# Side-chain changes in an antibody Fv modelled against a DUF4258 protein

The target is a DUF4258 domain-containing protein from Candidatus Hakubella thermalkaliphila, and the sequence used may represent one domain of it. The binder is a 220-residue antibody Fv. All structures and all effects on binding reported here come from computation, not experiment.

Target sequence: MEEKVEFTKYVQLQMQEREINHEAVLDTLKSPGQILSGKKERKIAQKKLDRGGQKGLLRVIFEEGACAKVVITVYWTSKIEKYWR

Starting Fv: VH: EVQLQESGPSLVKPSQTLSLTCSVTGDSVTNGFWSWIRKFPGNKLEYMGYINEAGETLYHPSLKSRISITRDTSKNQYYLQLNSVTTEDTATYYCASNRYGVWGAGTTVTVSS VL: DIVLTQSPATLSVTPGDSVSLSCRASQSVYNSLHWYQQKSHESPRLLIKYTNELMSGIPSRFSGSGSGTDFTLSINSVETEDFGMYFCQQSYNGLRTFGGGTKLEIK

Computed backbone of the complex, before any changes:
Amino acid sequence: MEEKVEFTKYVQLQMQEREINHEAVLDTLKSPGQILSGKKERKIAQKKLDRGGQKGLLRVIFEEGACAKVVITVYWTSKIEKYWR
Amino acid sequence: EVQLQESGPSLVKPSQTLSLTCSVTGDSVTNGFWSWIRKFPGNKLEYMGYINEAGETLYHPSLKSRISITRDTSKNQYYLQLNSVTTEDTATYYCASNRYGVWGAGTTVTVSS
Amino acid sequence: DIVLTQSPATLSVTPGDSVSLSCRASQSVYNSLHWYQQKSHESPRLLIKYTNELMSGIPSRFSGSGSGTDFTLSINSVETEDFGMYFCQQSYNGLRTFGGGTKLEIK
């Protein structure tokens, strides 16, 4: 089954500001290190990802739609121990 | 409209700490990523690092041992501190908004005894 | 580090000429390649983001193309205000790097 990922204009701007490329988000959704439950029907796919030689974690908050995953927000953080299970 | 303005000394002695301030108007320094970039004699640009909306920083590996980027949200300013400077740190220093692609006018800092 | 190599280092032209400036990345940066202009005594000005997205207020004679490792900034019919330095900059994977620049000068 082909899985479609949707990025709203707001999320696309957020990704540009945070310098997070689409491939990293898609890879994290496809091959996450962990998937956690968020509020309501949101899920969090997260994966360890180095940035400029600094260890960190890419976190992708999304909702599962009928035909697509809808990305709600994304961010990278160096605080792995705060979020990693 | 977002504007950035660098301020600080134009002359610093070797081994001292270079401290620069970026004053931001038109948006909060807590929105988006805020960068320091420098331009060496000969038109070479070096990205020094950023501070993001969460207050986390990323530094160029060659500078990591002596650079610090901080902010003061009440003054809407962010700062560059570069320790143990040498004459090779002589450059024009710019602050910049990643969100808007807007840079300050730049401030030339000479490191000389 | 992702190294950006700009060529040529200097490009001498007459106003009205059309030119292309090259930027080559040491590894794929996908479309995360941006172009800046810096005129004498001015700060850099973002012209094009993400390969081909022209910034508001930038004349349509500027355009960008390419992908992956090979990128081009094109200026159709250079005007006298276009002379100056042009830098490419990549933002793939967080740590930005800049090319060495191309100086566009009057012949």

Numbering is sequential along each chain and follows no antibody scheme. Binder residues carry the label VH or VL, and unlabelled residues belong to the target.

The site includes helical Q16, E17, R18 and E23, loop residues E19 and N21, and a strand-and-loop surface formed by R51, G52, Q54 and Y75 to K79. In the starting model, VH R99, VH E53 and VL R96 form salt bridges with E17, R18 and E19, respectively. Each design is made from, and compared with, the best one so far, called the parent sequence.

## VH F33I

VH F33I is predicted to leave binding to the target about the same. In CDR-H1, VH F33 rests against R18, and isoleucine keeps that contact while also reaching E19. An aliphatic side chain can apparently replace the ring against the hydrocarbon part of the arginine, though without clear benefit. The starting Fv remains the parent sequence.

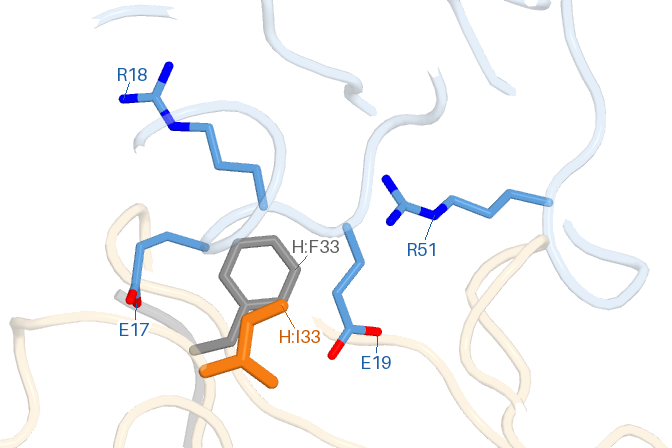
VH F33I near E17, R18, E19 and R51, with the old side chain gray, the new one orange and target residues blue. Each close-up shows one of several predicted models, with close polar atoms joined by dashes; some don't hold up in repeat predictions, and the text doesn't count them.

## VH A54K and VL Y92K

For the VH A54K and VL Y92K variant, binding to the target probably improves. VH position 54, in CDR-H2, makes no stable target contact with either side chain. In CDR-L3, VL Y92 lies against N21, whereas lysine only grazes E19 and N21. VL Y30 picks up contact with N21, and VH E56 loses its packing against T77.

Added positive charge may suit the acidic surface around E19, but the contacts offer no clear explanation, and this design cannot separate the two changes. Both enter the parent sequence.

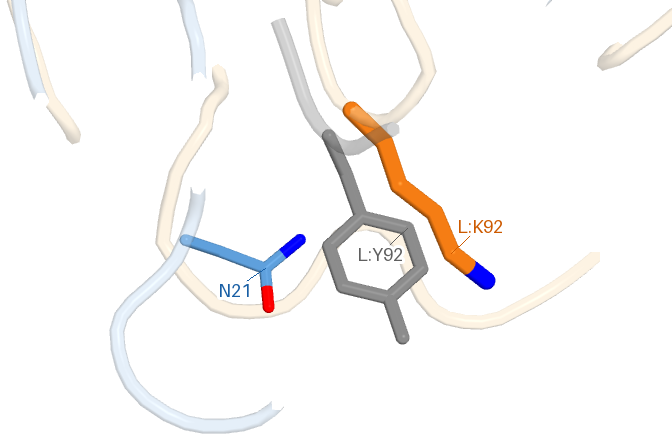
VL Y92K beside N21.

## VH F33Q/VL S91N

Next to the parent sequence, the VH F33Q/VL S91N variant is predicted to bind the target worse. VH Q33 gives up the phenylalanine's contact with R18 and hydrogen-bonds to E19. In CDR-L3, VL S91 only brushes E19, while asparagine packs and hydrogen-bonds there. These new bonds may not repay the cost of desolvating the amides and uncovering R18. Neither change is kept.

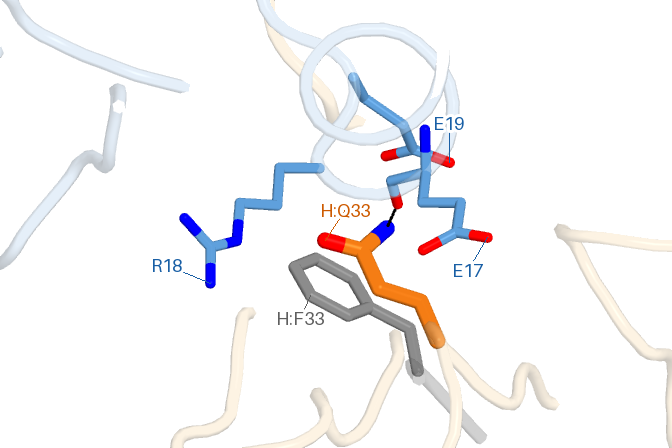
VH F33Q with E17, R18 and E19.

## VH F33K/VL Y50S

When it comes to VH F33K/VL Y50S, predicted binding gets much worse, and no reliable complex emerges. The pair removes the ring on R18 along with the CDR-L2 tyrosine that lies against Q16 and hydrogen-bonds to its backbone. Lysine could be repelled by R18, and serine is probably too short to replace the tyrosine. Either could be responsible, and both are discarded.

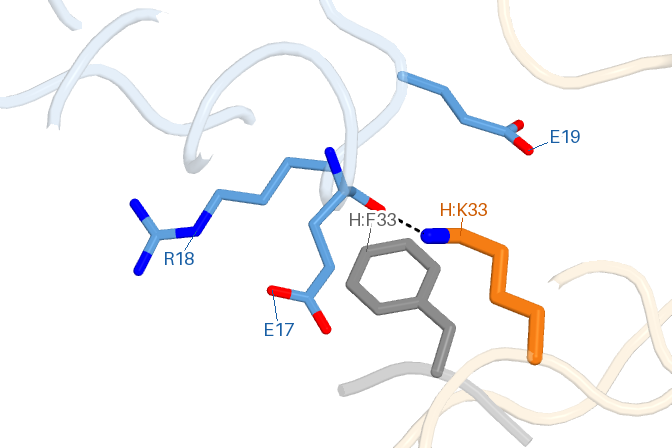
VH F33K in the vicinity of E17, R18 and E19.

## VH F33W/VL Y30G

If VH F33W/VL Y30G were introduced, binding would probably be severely compromised. The variant's placement on the target is uncertain, so only the old contacts are informative. Tryptophan may be too bulky for the space beside R18, while glycine removes the CDR-L1 ring that covers N21 and E23. Their contributions cannot be separated, and the parent sequence is retained.

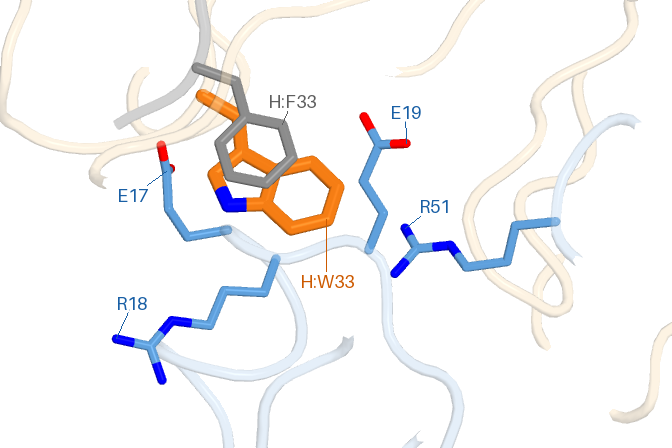
VH F33W alongside E17, R18, E19 and R51.

## VH E56Q/VL Y30H

VH E56Q/VL Y30H greatly weakens predicted binding and yields no dependable model of the complex. In the parent sequence, VH E56 of CDR-H2 only skims W76, T77, S78 and K79, but neutralizing it could still remove an attraction to K79. Histidine at VL position 30 offers N21 and E23 a smaller, more polar ring than tyrosine. Neither change is carried forward.

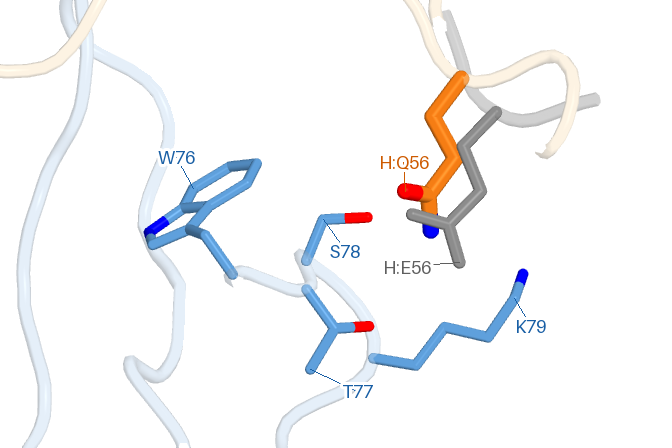
VH E56Q next to W76, T77, S78 and K79.

## VH F33L/L58Y

For the VH F33L/L58Y variant, binding probably deteriorates. VH L33 contacts E19 in place of R18. In CDR-H2, VH L58 lies against R51 and Q54, whereas tyrosine contacts R51 and G52. Both positions stay at the interface but lose an original partner, which suggests a poorer match in shape at one or both. The parent sequence stands.

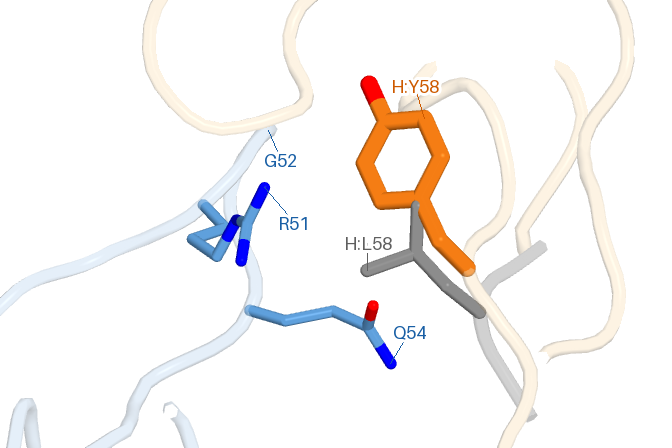
VH L58Y with R51, G52 and Q54.

## VL N93S

Compared with the parent sequence, VL N93S is expected to bind the target worse. Asparagine and serine at this CDR-L3 position both make only marginal contact with R51 and G52, and the backbone of VL K92 even gains a hydrogen bond to N21. The contacts do not explain the loss, and the change is dropped.

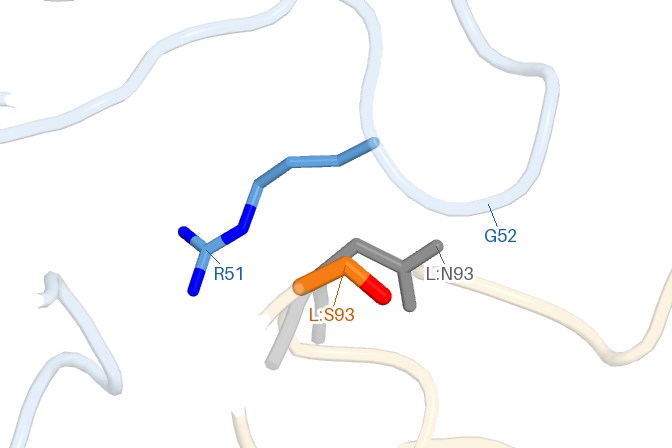
VL N93S near R51 and G52.

## VH F33Y

With VH F33Y, predicted binding gets better. Tyrosine preserves the contact with R18, extends its packing to E17, and hydrogen-bonds to E17 through its own backbone. Elsewhere, VH Y50 gains a hydrogen bond to R51, VH L58 reaches W76, and the VL K92 backbone bonds to N21, while VH N98 loses its bond to E19.

A ring of similar size with a polar tip may suit this charged surface, and the scattered gains suggest that the Fv settles a little differently. VH Y33 joins the parent sequence.

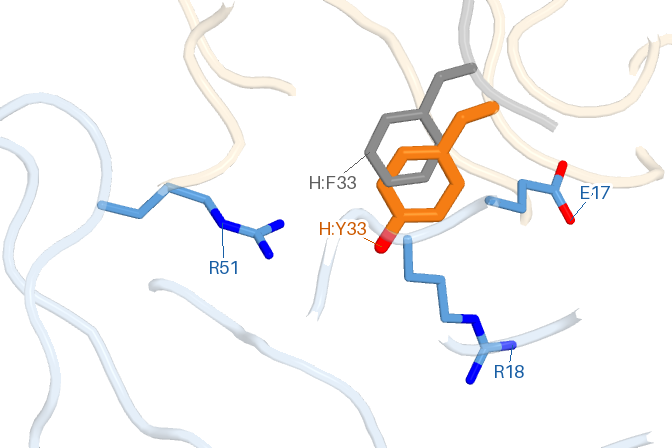
VH F33Y with E17, R18 and R51.

## VL N93D/R96G

If VL N93D/R96G were made in CDR-L3, binding would probably be improved. The backbone of VL N93 bonds to R51 in the parent sequence, whereas aspartate only grazes N21, R51 and G52. Glycine at VL position 96 gives up the arginine's salt bridge and packing with E19.

Framework residues take on new contacts: VH Y47 packs and hydrogen-bonds with E19, and VH K64 hydrogen-bonds to Q54. The bond from VL K49 to Q16 and the contact of VL L95 with G52 disappear. Removing the arginine may open a route from E19 to VH Y47, and aspartate may complement R51, but neither effect is isolated. Both changes are carried forward.

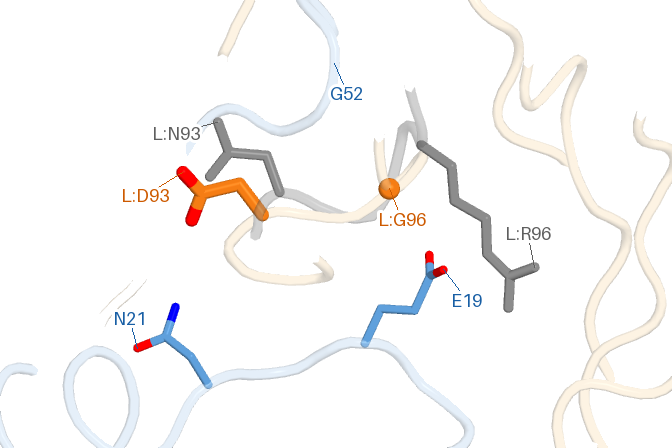
VL N93D/R96G with E19, N21 and G52.

## VL K92Y/G96R

VL K92Y/G96R, which restores two starting residues, is predicted to weaken binding sharply. VL Y92 keeps the backbone bond to N21 and adds packing there, VL R96 recovers its salt bridge with E19, and VL L95 again meets G52. However, VH Y47 loses E19 and VH K64 loses Q54. The restored local contacts may come at the expense of a better overall fit. The parent sequence keeps VL K92 and VL G96.

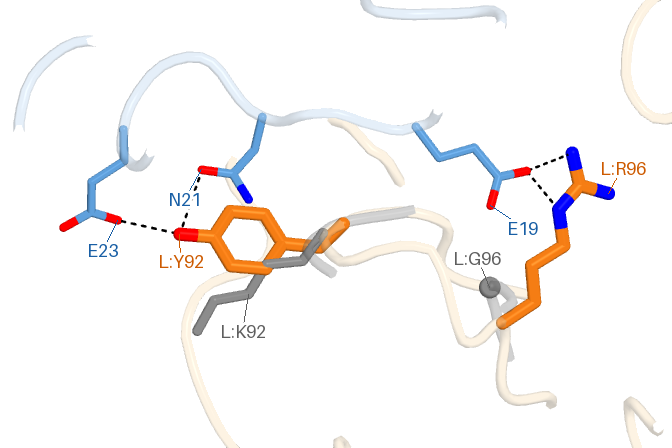
VL K92Y/G96R with E19, N21 and E23.

## VH L58I

For the VH L58I variant, binding probably deteriorates a great deal, and no credible bound arrangement is found. VH L58 now sits against R51, Q54 and W76. Isoleucine is similar in size and hydrophobicity but branches closer to the backbone, so this surface appears to select for side-chain shape. Leucine is retained.

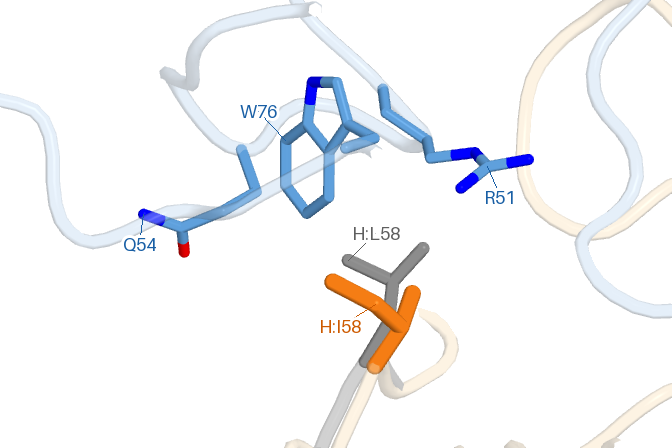
VH L58I laid onto the parent's pose, with R51, Q54 and W76.

## VL Y30H/G94S

Next to the parent sequence, VL Y30H/G94S binds the target much worse in the model. Histidine keeps the tyrosine's contact with E23 but loses N21. In CDR-L3, VL G94 scarcely meets E19 and R51, whereas serine hydrogen-bonds to E19 and packs against R51. VH N98 regains its bond to E19, but VH K64 loses Q54 and VL S91 no longer packs against E19.

Reduced coverage of N21, or strain in a loop that needs glycine, could outweigh the new bonds. Neither change is adopted.

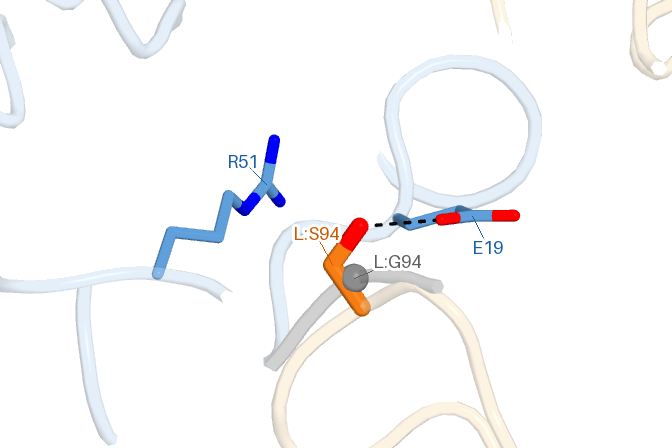
VL G94S with E19 and R51.

## VL K92Y

With VL K92Y alone, predicted binding gets far worse, and the complex cannot be modelled with confidence. Lysine is therefore strongly preferred in this background, and this change could by itself account for the loss seen with VL K92Y/G96R. VL K92 bonds to N21 through its backbone, so the contacts do not explain the preference. Its charge or flexibility may matter, and it stays.

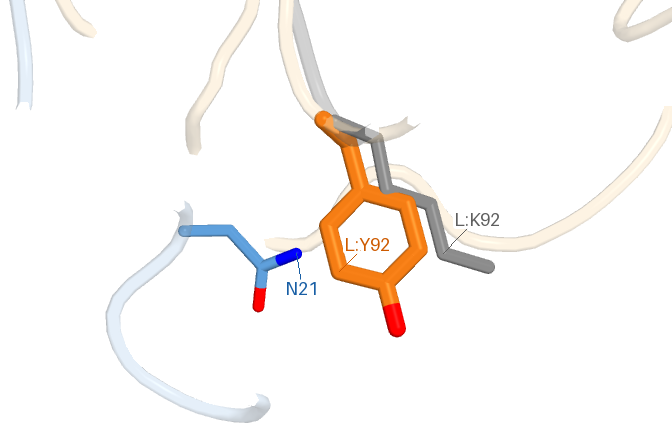
VL K92Y laid onto the parent's pose, beside N21.

## VH E56W/R99K

If VH E56W/R99K were introduced, binding would probably be badly compromised, with no trustworthy placement on the target. In the parent sequence, VH E56 hydrogen-bonds to T77 and forms a salt bridge with K79, while VH R99 of CDR-H3 packs and pairs with E17. Tryptophan replaces a complementary charge with bulk, and lysine keeps its charge but lacks arginine's broad guanidinium group. Either could disrupt the interface, and neither is kept.

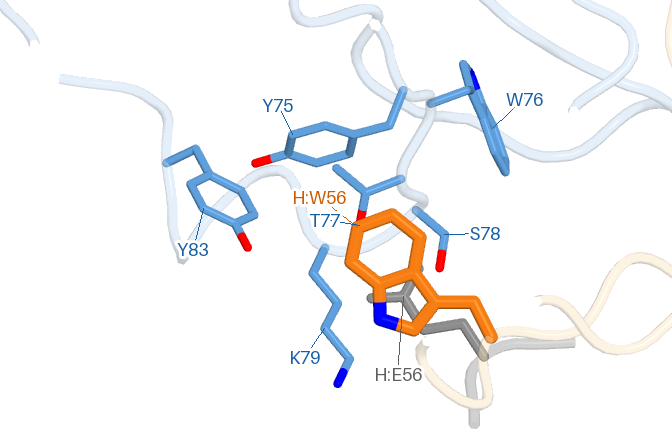
VH E56W laid onto the parent's pose, with Y75, W76, T77, S78, K79 and Y83.

## The resulting design

The best design overall carries VH F33Y/A54K and VL Y92K/N93D/R96G. It is predicted to bind far better than the starting Fv, and its interface is modelled with confidence.

Final Fv: VH: EVQLQESGPSLVKPSQTLSLTCSVTGDSVTNGYWSWIRKFPGNKLEYMGYINEKGETLYHPSLKSRISITRDTSKNQYYLQLNSVTTEDTATYYCASNRYGVWGAGTTVTVSS VL: DIVLTQSPATLSVTPGDSVSLSCRASQSVYNSLHWYQQKSHESPRLLIKYTNELMSGIPSRFSGSGSGTDFTLSINSVETEDFGMYFCQQSKDGLGTFGGGTKLEIK

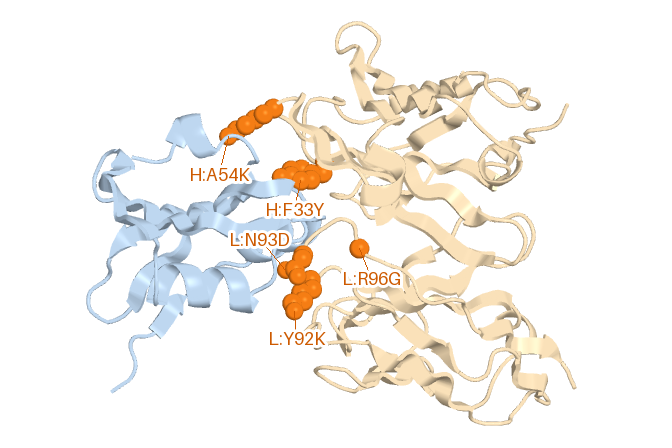
The final complex, with the target pale blue, the binder pale orange and side chains that differ from the start as orange spheres.

## What the predictions favor at this site

The models favor tyrosines along the target's polar Q16 to E23 stretch: VL Y50 at Q16, VH Y33 at E17 and R18, VH Y47 at E19, and VL Y30 at N21 and E23. Complementary charges accompany them, with VH R99 facing E17, VH E53 facing R18 and VH E56 facing K79. On the strands, VH L58 fits against R51, Q54 and W76, supported by hydrogen bonds from VH Y50 and VH K64.

Single changes support tyrosine at VH 33, leucine at VH 58 and lysine at VL 92, and disfavor serine at VL 93. The remaining preferences, including VL D93 with glycines at VL 94 and 96, rest on combined changes or modelled contacts alone.

The predictions argue against isoleucine at VH 58, tyrosine at VL 92 and, less certainly, smaller residues at VL 30 or loss of the acid at VH 56. They also caution against adding polar partners for E19 at the cost of neighboring contacts, since an extra hydrogen bond or salt bridge there does not ensure better predicted binding.